Scientist: How can a nanobody grip a mostly helical surface where greasy side chains lie among polar and charged ones? The target is a STAS/SEC14 domain-containing protein from an unclassified Maricaulis.

Target: MTYTVAYQSAHRSAELTHHEKVDLQEIHESRKELARVANANSTRGALINILDSEIVAAPVDIIDNVRGLIEELKPGCRLAFVAVPEAQEVISMVVTTVAHGHGAKVMGFADLDEARSWIRGASRPA

Starting nanobody: EVQLVESGGGLVQAGGSLRLSCVASGITLERDLLAWYRQPPGNERDWVATIFREKTWYADSVKGRFTVSRDNAKNTLYLQMNSLEPEDTATYYCWDYDHKIWGQGTLVTVSS

The predicted pose of the binder on its target:
Amino acid sequence: MTYTVAYQSAHRSAELTHHEKVDLQEIHESRKELARVANANSTRGALINILDSEIVAAPVDIIDNVRGLIEELKPGCRLAFVAVPEAQEVISMVVTTVAHGHGAKVMGFADLDEARSWIRGASRPA
Amino acid sequence: EVQLVESGGGLVQAGGSLRLSCVASGITLERDLLAWYRQPPGNERDWVATIFREKTWYADSVKGRFTVSRDNAKNTLYLQMNSLEPEDTATYYCWDYDHKIWGQGTLVTVSS
């Protein structure tokens, strides 16, 4: 299990970074810690960085965990995914299915700095 | 009783086509998040395709060859499989995320 969760006060975000292979158990555990850190610091957003990792969990199970995360976060908290292009199909599916059920602001990004800027209130980059 | 029942599997030559069906009883599929998975012999289940409302998603290995669809009147999920390859050989399962139920599977064998 190779992940970190940190409060990033400069970005007003709770940031989860995964490393290597990411299974469903790690997704479940890391989601709970991310929500705890975000809520304890009343962050404007939560960020999941999977630029340096491979998700081995089934996409529908990822959706279930993300829906749970949104329910745990405070209203108005933005949720950003940062992933390499190869993961964007799965991220698109997660974002689309979560938005229908919860009205949360959820977006996918390929660049960490763009995701952080969006969490702080910027418009979605082109 | 709530169940999903797959059918339509069988033996087909490479380049051929099959259509799998997944008929639901005891639940209504129309607004559910639904998926097809497959389990090649001796391997773990792999995601194949997902349908949610009007949107569909596909694994890279099947994109452009497989189409997932739903017939709400028949309460049935479909997987149209074209240009089949030997590596598509697997037991295919349907999955209803909202009700957390799997079908029992239908075997597809693609011969070269």

Colleague: It must suit both kinds of chemistry. Every structure and binding effect here is a computational prediction, with no experimental measurement behind it. Each trial is compared with the incumbent, the best design so far. Numbering is sequential along each chain, not by an antibody scheme.

Scientist: In the binder's CDR2, Thr50 rests against target Met93. What does Thr50→Gln do?

Colleague: It is expected to reduce affinity. No reliable binding arrangement emerges, perhaps because the longer side chain lacks room.

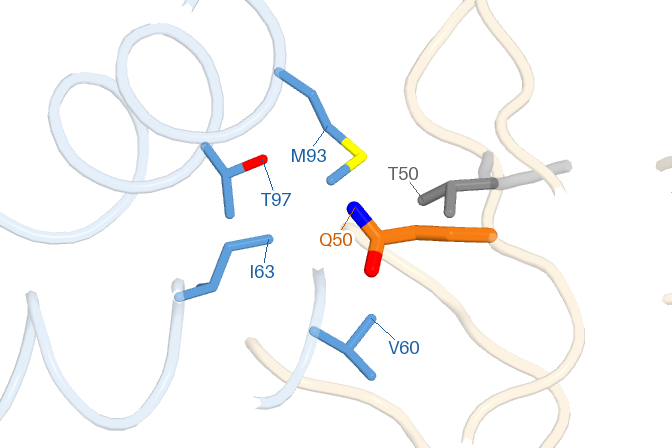
Thr50→Gln, with the old side chain gray, the new one orange, and target Val60, Ile63, Met93 and Thr97 blue. Dashes in these pictures mark polar contacts in a single prediction; the text follows the consensus of the predictions, so the two can differ.

Scientist: In CDR3, Lys100 forms a salt bridge with target Asp64. What about Lys100→Ala?

Colleague: It underperforms in silico. The binder's placement becomes uncertain, plausibly because that charge pair helps secure it.

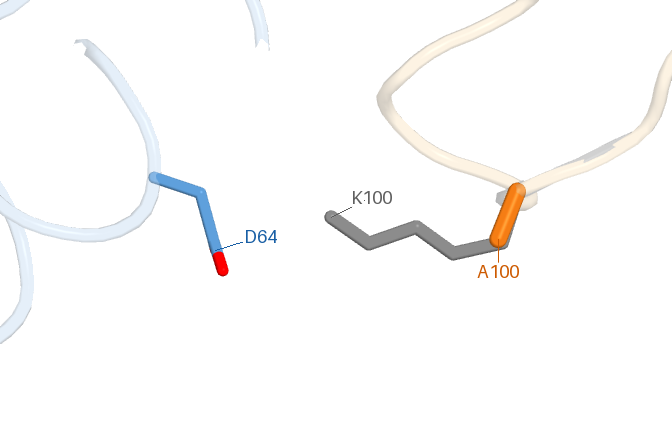
Lys100→Ala, overlaid on the earlier pose, with target Asp64.

Scientist: CDR1's Leu33 contacts target Thr97. And Leu33→Glu?

Colleague: The calculation disfavors it and finds no dependable pose. Burying a charge here may be costly. The starting design remains the incumbent.

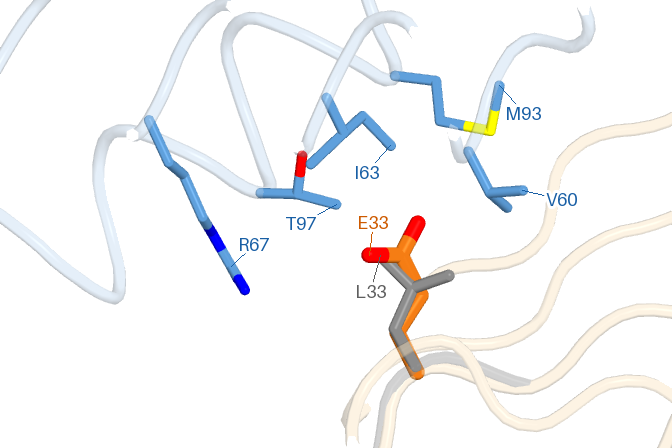
Leu33→Glu with target Val60, Ile63, Arg67, Met93 and Thr97.

Scientist: CDR3's Tyr97 touches target Val60, Asp64 and Arg67, hydrogen-bonding to Asp64. How does Tyr97→Asp fare?

Colleague: It is predicted to bind far more tightly and becomes the incumbent. Asp97 forms a salt bridge with Arg67, probably driving the gain, and the binder shifts. Its Asp98 now hydrogen-bonds to target His100, while its Lys100 sits near the similarly charged Arg67. Binder Phe52, Arg53 and Trp95 lose contact with target Thr97, His100 and Val60, respectively.

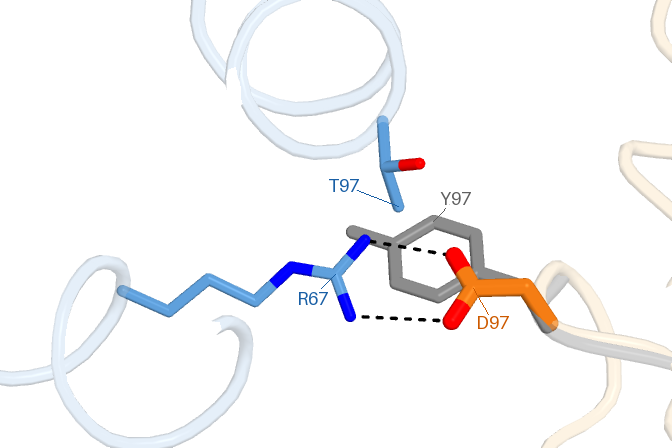
Tyr97→Asp, with the old binder overlaid on the new pose, beside target Arg67 and Thr97.

Scientist: Binder Leu33 now lies against target Thr97 and His100. What follows from Leu33→Ala?

Colleague: It is expected to enhance affinity and is carried forward. Alanine only grazes Thr97, but binder Trp95 and Trp102 gain contact with target Val60. Removing bulk may let the neighboring surfaces settle together.

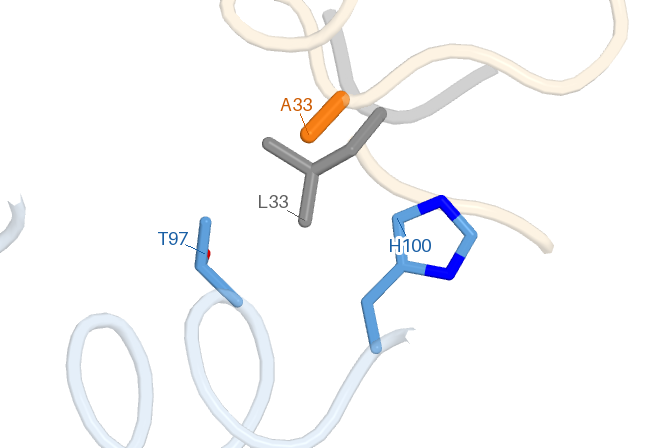
Leu33→Ala with target Thr97 and His100.

Scientist: CDR1's Arg31 just brushes target His100. Does Arg31→Asn matter?

Colleague: Predicted affinity is about the same, so arginine stays. Asparagine's contact is equally faint, which may explain the tolerance. Binder Asp97 gains contact with target Thr97 without evident benefit.

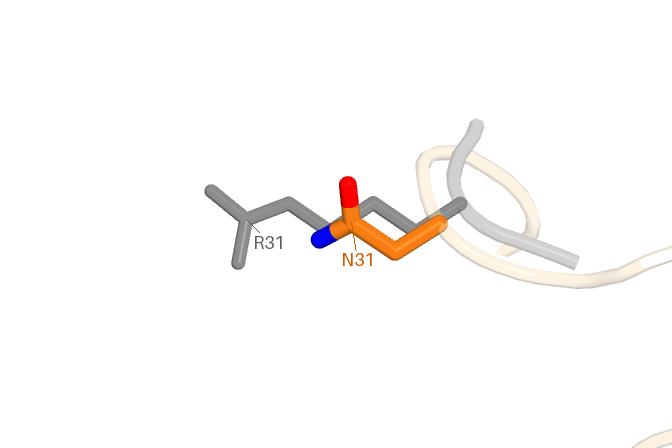
Arg31→Asn, with no target residue close enough to draw.

Scientist: And Ala33→Gly, at the binder position that grazes target Thr97?

Colleague: It is predicted to bind much more weakly. Glycine makes no stable target contact, and binder Asp98 loses its hydrogen bond to target His100. Alanine's methyl group may fill a small space or restrain the backbone.

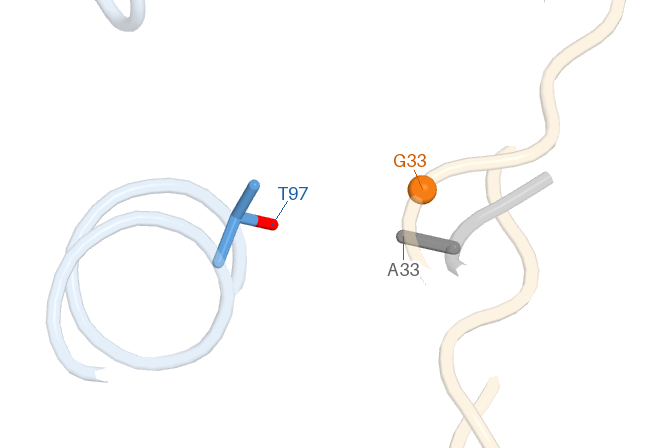
Ala33→Gly with target Thr97.

Scientist: CDR2's Trp57 covers target Glu89, Ser92, Met93 and Thr96, and hydrogen-bonds to Ser92. What happens with Trp57→Met?

Colleague: The mutation is strongly disfavored by the calculation, leaving no well-defined complex. A flexible thioether probably cannot replace the broad ring and its hydrogen-bond donor.

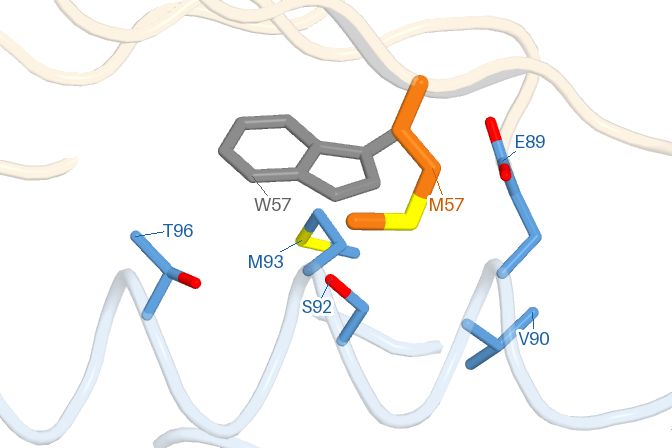
Trp57→Met, overlaid on the earlier pose, with target Glu89, Ser92, Met93 and Thr96.

Scientist: Its neighbor Tyr58 makes a backbone hydrogen bond to target Glu89. What about Tyr58→Asn?

Colleague: The two are roughly level in silico, and tyrosine stays. The bond persists, presumably because it needs no particular side chain. Binder Lys63 loses its salt bridge to Glu89 at no apparent net cost.

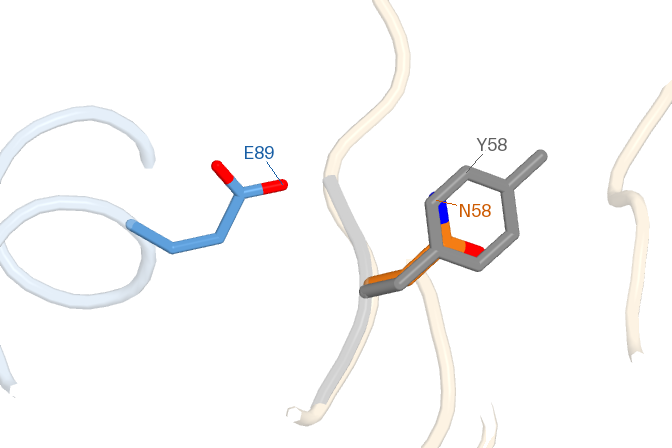
Tyr58→Asn with target Glu89.

Scientist: Binder Asp97 pairs with target Arg67. How does Asp97→Asn compare?

Colleague: It is expected to reduce affinity sharply, and the pose becomes unreliable. Asparagine is similar in size but neutral, which suggests that the charge matters.

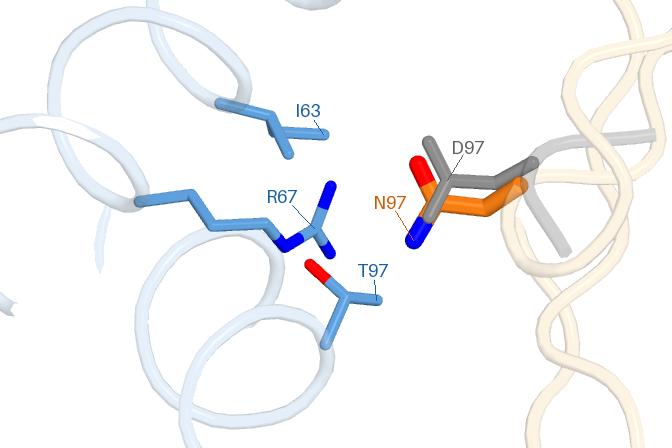
Asp97→Asn with target Ile63, Arg67 and Thr97.

Scientist: And Asp97→Met, replacing that same partner of Arg67?

Colleague: It underperforms badly in silico, with no convincing placement. Hydrophobic bulk apparently cannot substitute for the salt bridge.

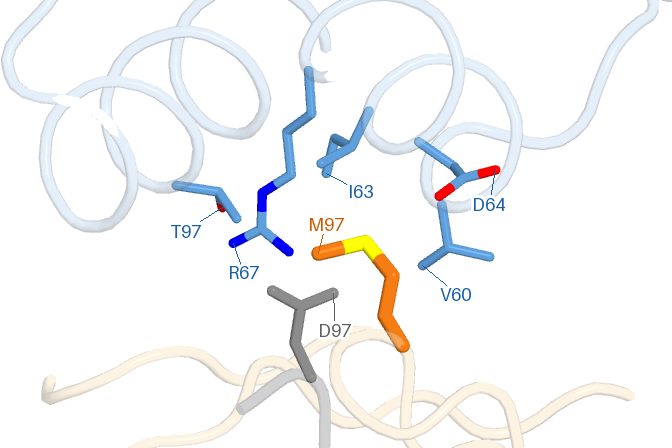
Asp97→Met with target Val60, Ile63, Asp64, Arg67 and Thr97.

Scientist: Binder Trp57's contacts include the acidic target residue Glu89. What does Trp57→Arg give?

Colleague: Far weaker predicted binding. No trustworthy pose supports a new charge pair, and arginine probably covers this helix less well than tryptophan.

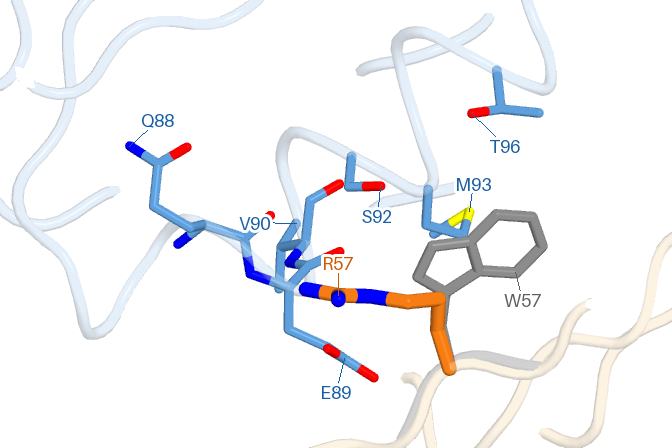
Trp57→Arg, overlaid on the earlier pose, with target Glu89, Ser92, Met93 and Thr96.

Scientist: What about Trp57→Tyr, putting another aromatic against the target stretch from Glu89 to Thr96?

Colleague: The calculation heavily disfavors it, and the binding geometry is unresolved. Aromaticity alone seems insufficient; tryptophan's size and the placement of its hydrogen-bond donor may both count.

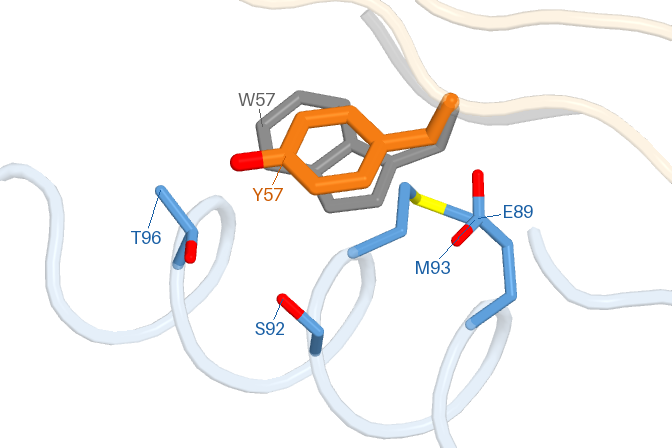
Trp57→Tyr, overlaid on the earlier pose, with target Glu89, Ser92, Met93 and Thr96.

Scientist: Binder Thr50 still touches target Met93. How does Thr50→Ile do?

Colleague: It is predicted to bind much more weakly, with no clear docking arrangement. Polar glutamine and nonpolar isoleucine are both larger than threonine, so space may be the constraint.

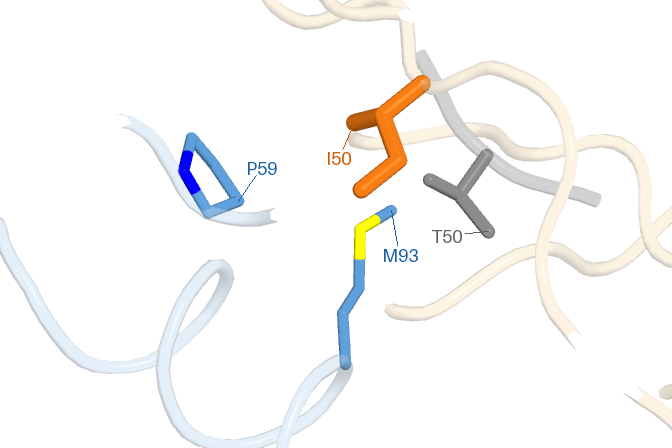
Thr50→Ile with target Pro59 and Met93.

Scientist: Binder Lys100 sits near target Arg67. What comes of Lys100→Arg?

Colleague: Expected affinity is essentially unchanged, so lysine stays. Arginine forms a salt bridge with target Asp64, and binder Asp97 gains contact with target Thr97. The positive charge remains near Arg67, however, which may limit any benefit.

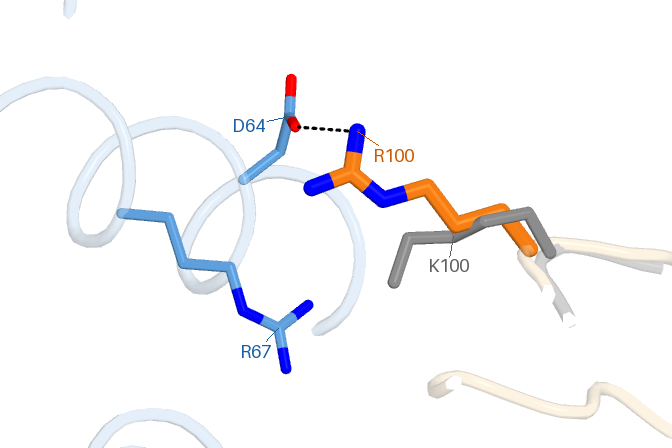
Lys100→Arg with target Asp64 and Arg67.

Scientist: CDR2's Phe52 leans on target Thr96 and His100. And Phe52→Leu?

Colleague: It greatly outperforms the incumbent in silico and replaces it. Leucine keeps both contacts, binder Arg31 gains a backbone hydrogen bond to His100, and binder Asp97 meets target Thr97. The smaller side chain may allow a closer fit.

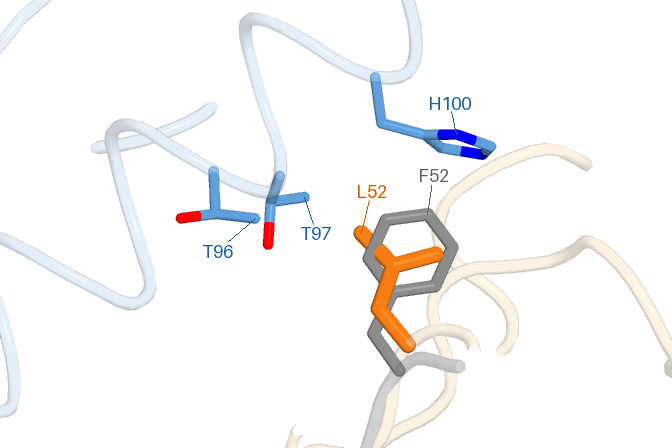
Phe52→Leu with target Thr96, Thr97 and His100.

Scientist: Binder Asp97 now touches target Thr97 while pairing with Arg67. What does Asp97→Leu do?

Colleague: It is expected to reduce affinity greatly. Leucine contacts target Ile63 and makes a backbone hydrogen bond to Arg67. Binder Asp98 takes over the salt bridge but loses its hydrogen bond to target His100. Two aspartates seem to serve those partners better than one.

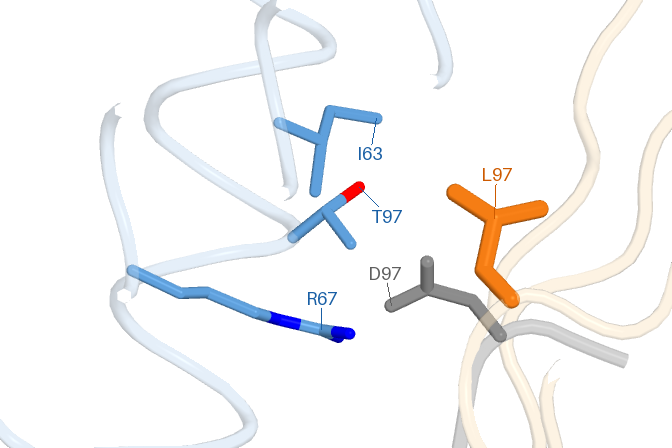
Asp97→Leu with target Ile63, Arg67 and Thr97.

Scientist: Which design comes out best?

Colleague: The one combining Leu33→Ala, Phe52→Leu and Tyr97→Asp. It is predicted to bind far more tightly than the starting nanobody, with a confidently modelled interface.

Its sequence: EVQLVESGGGLVQAGGSLRLSCVASGITLERDALAWYRQPPGNERDWVATILREKTWYADSVKGRFTVSRDNAKNTLYLQMNSLEPEDTATYYCWDDDHKIWGQGTLVTVSS

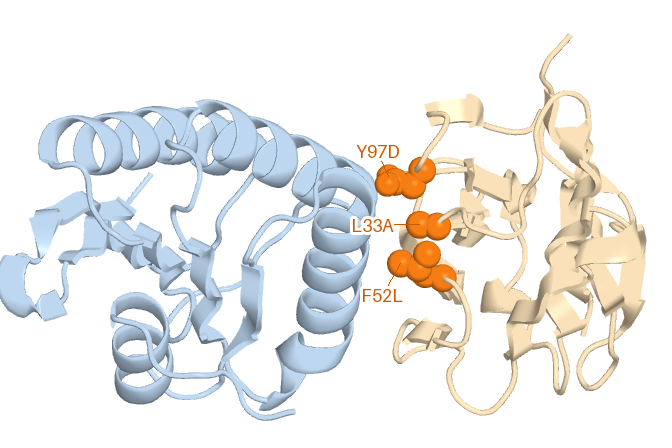
The whole final complex, with the target pale blue, the binder pale orange, and side chains that differ from the start as orange spheres.

Scientist: So what does this target want from a binder?

Colleague: The predictions favor aspartate at binder position 97, facing target Arg67, and tryptophan at 57, spread across the helix around target Ser92. They prefer modest bulk nearby in the binder: alanine at 33, threonine at 50 and leucine at 52.

In the modelled complex, binder Tyr37, Trp95 and Trp102 gather around target Val60, and binder Trp47 covers target Pro59, Val90 and Met93. Binder Arg31 and Asp98 hydrogen-bond to target His100. No trial directly tests those aromatics or Asp98.

The calculations tolerate the substitutions tried at binder positions 31 and 58, and arginine at 100. They disfavor neutral residues at 97, replacing Trp57, enlarging Thr50, and glutamate or glycine at 33.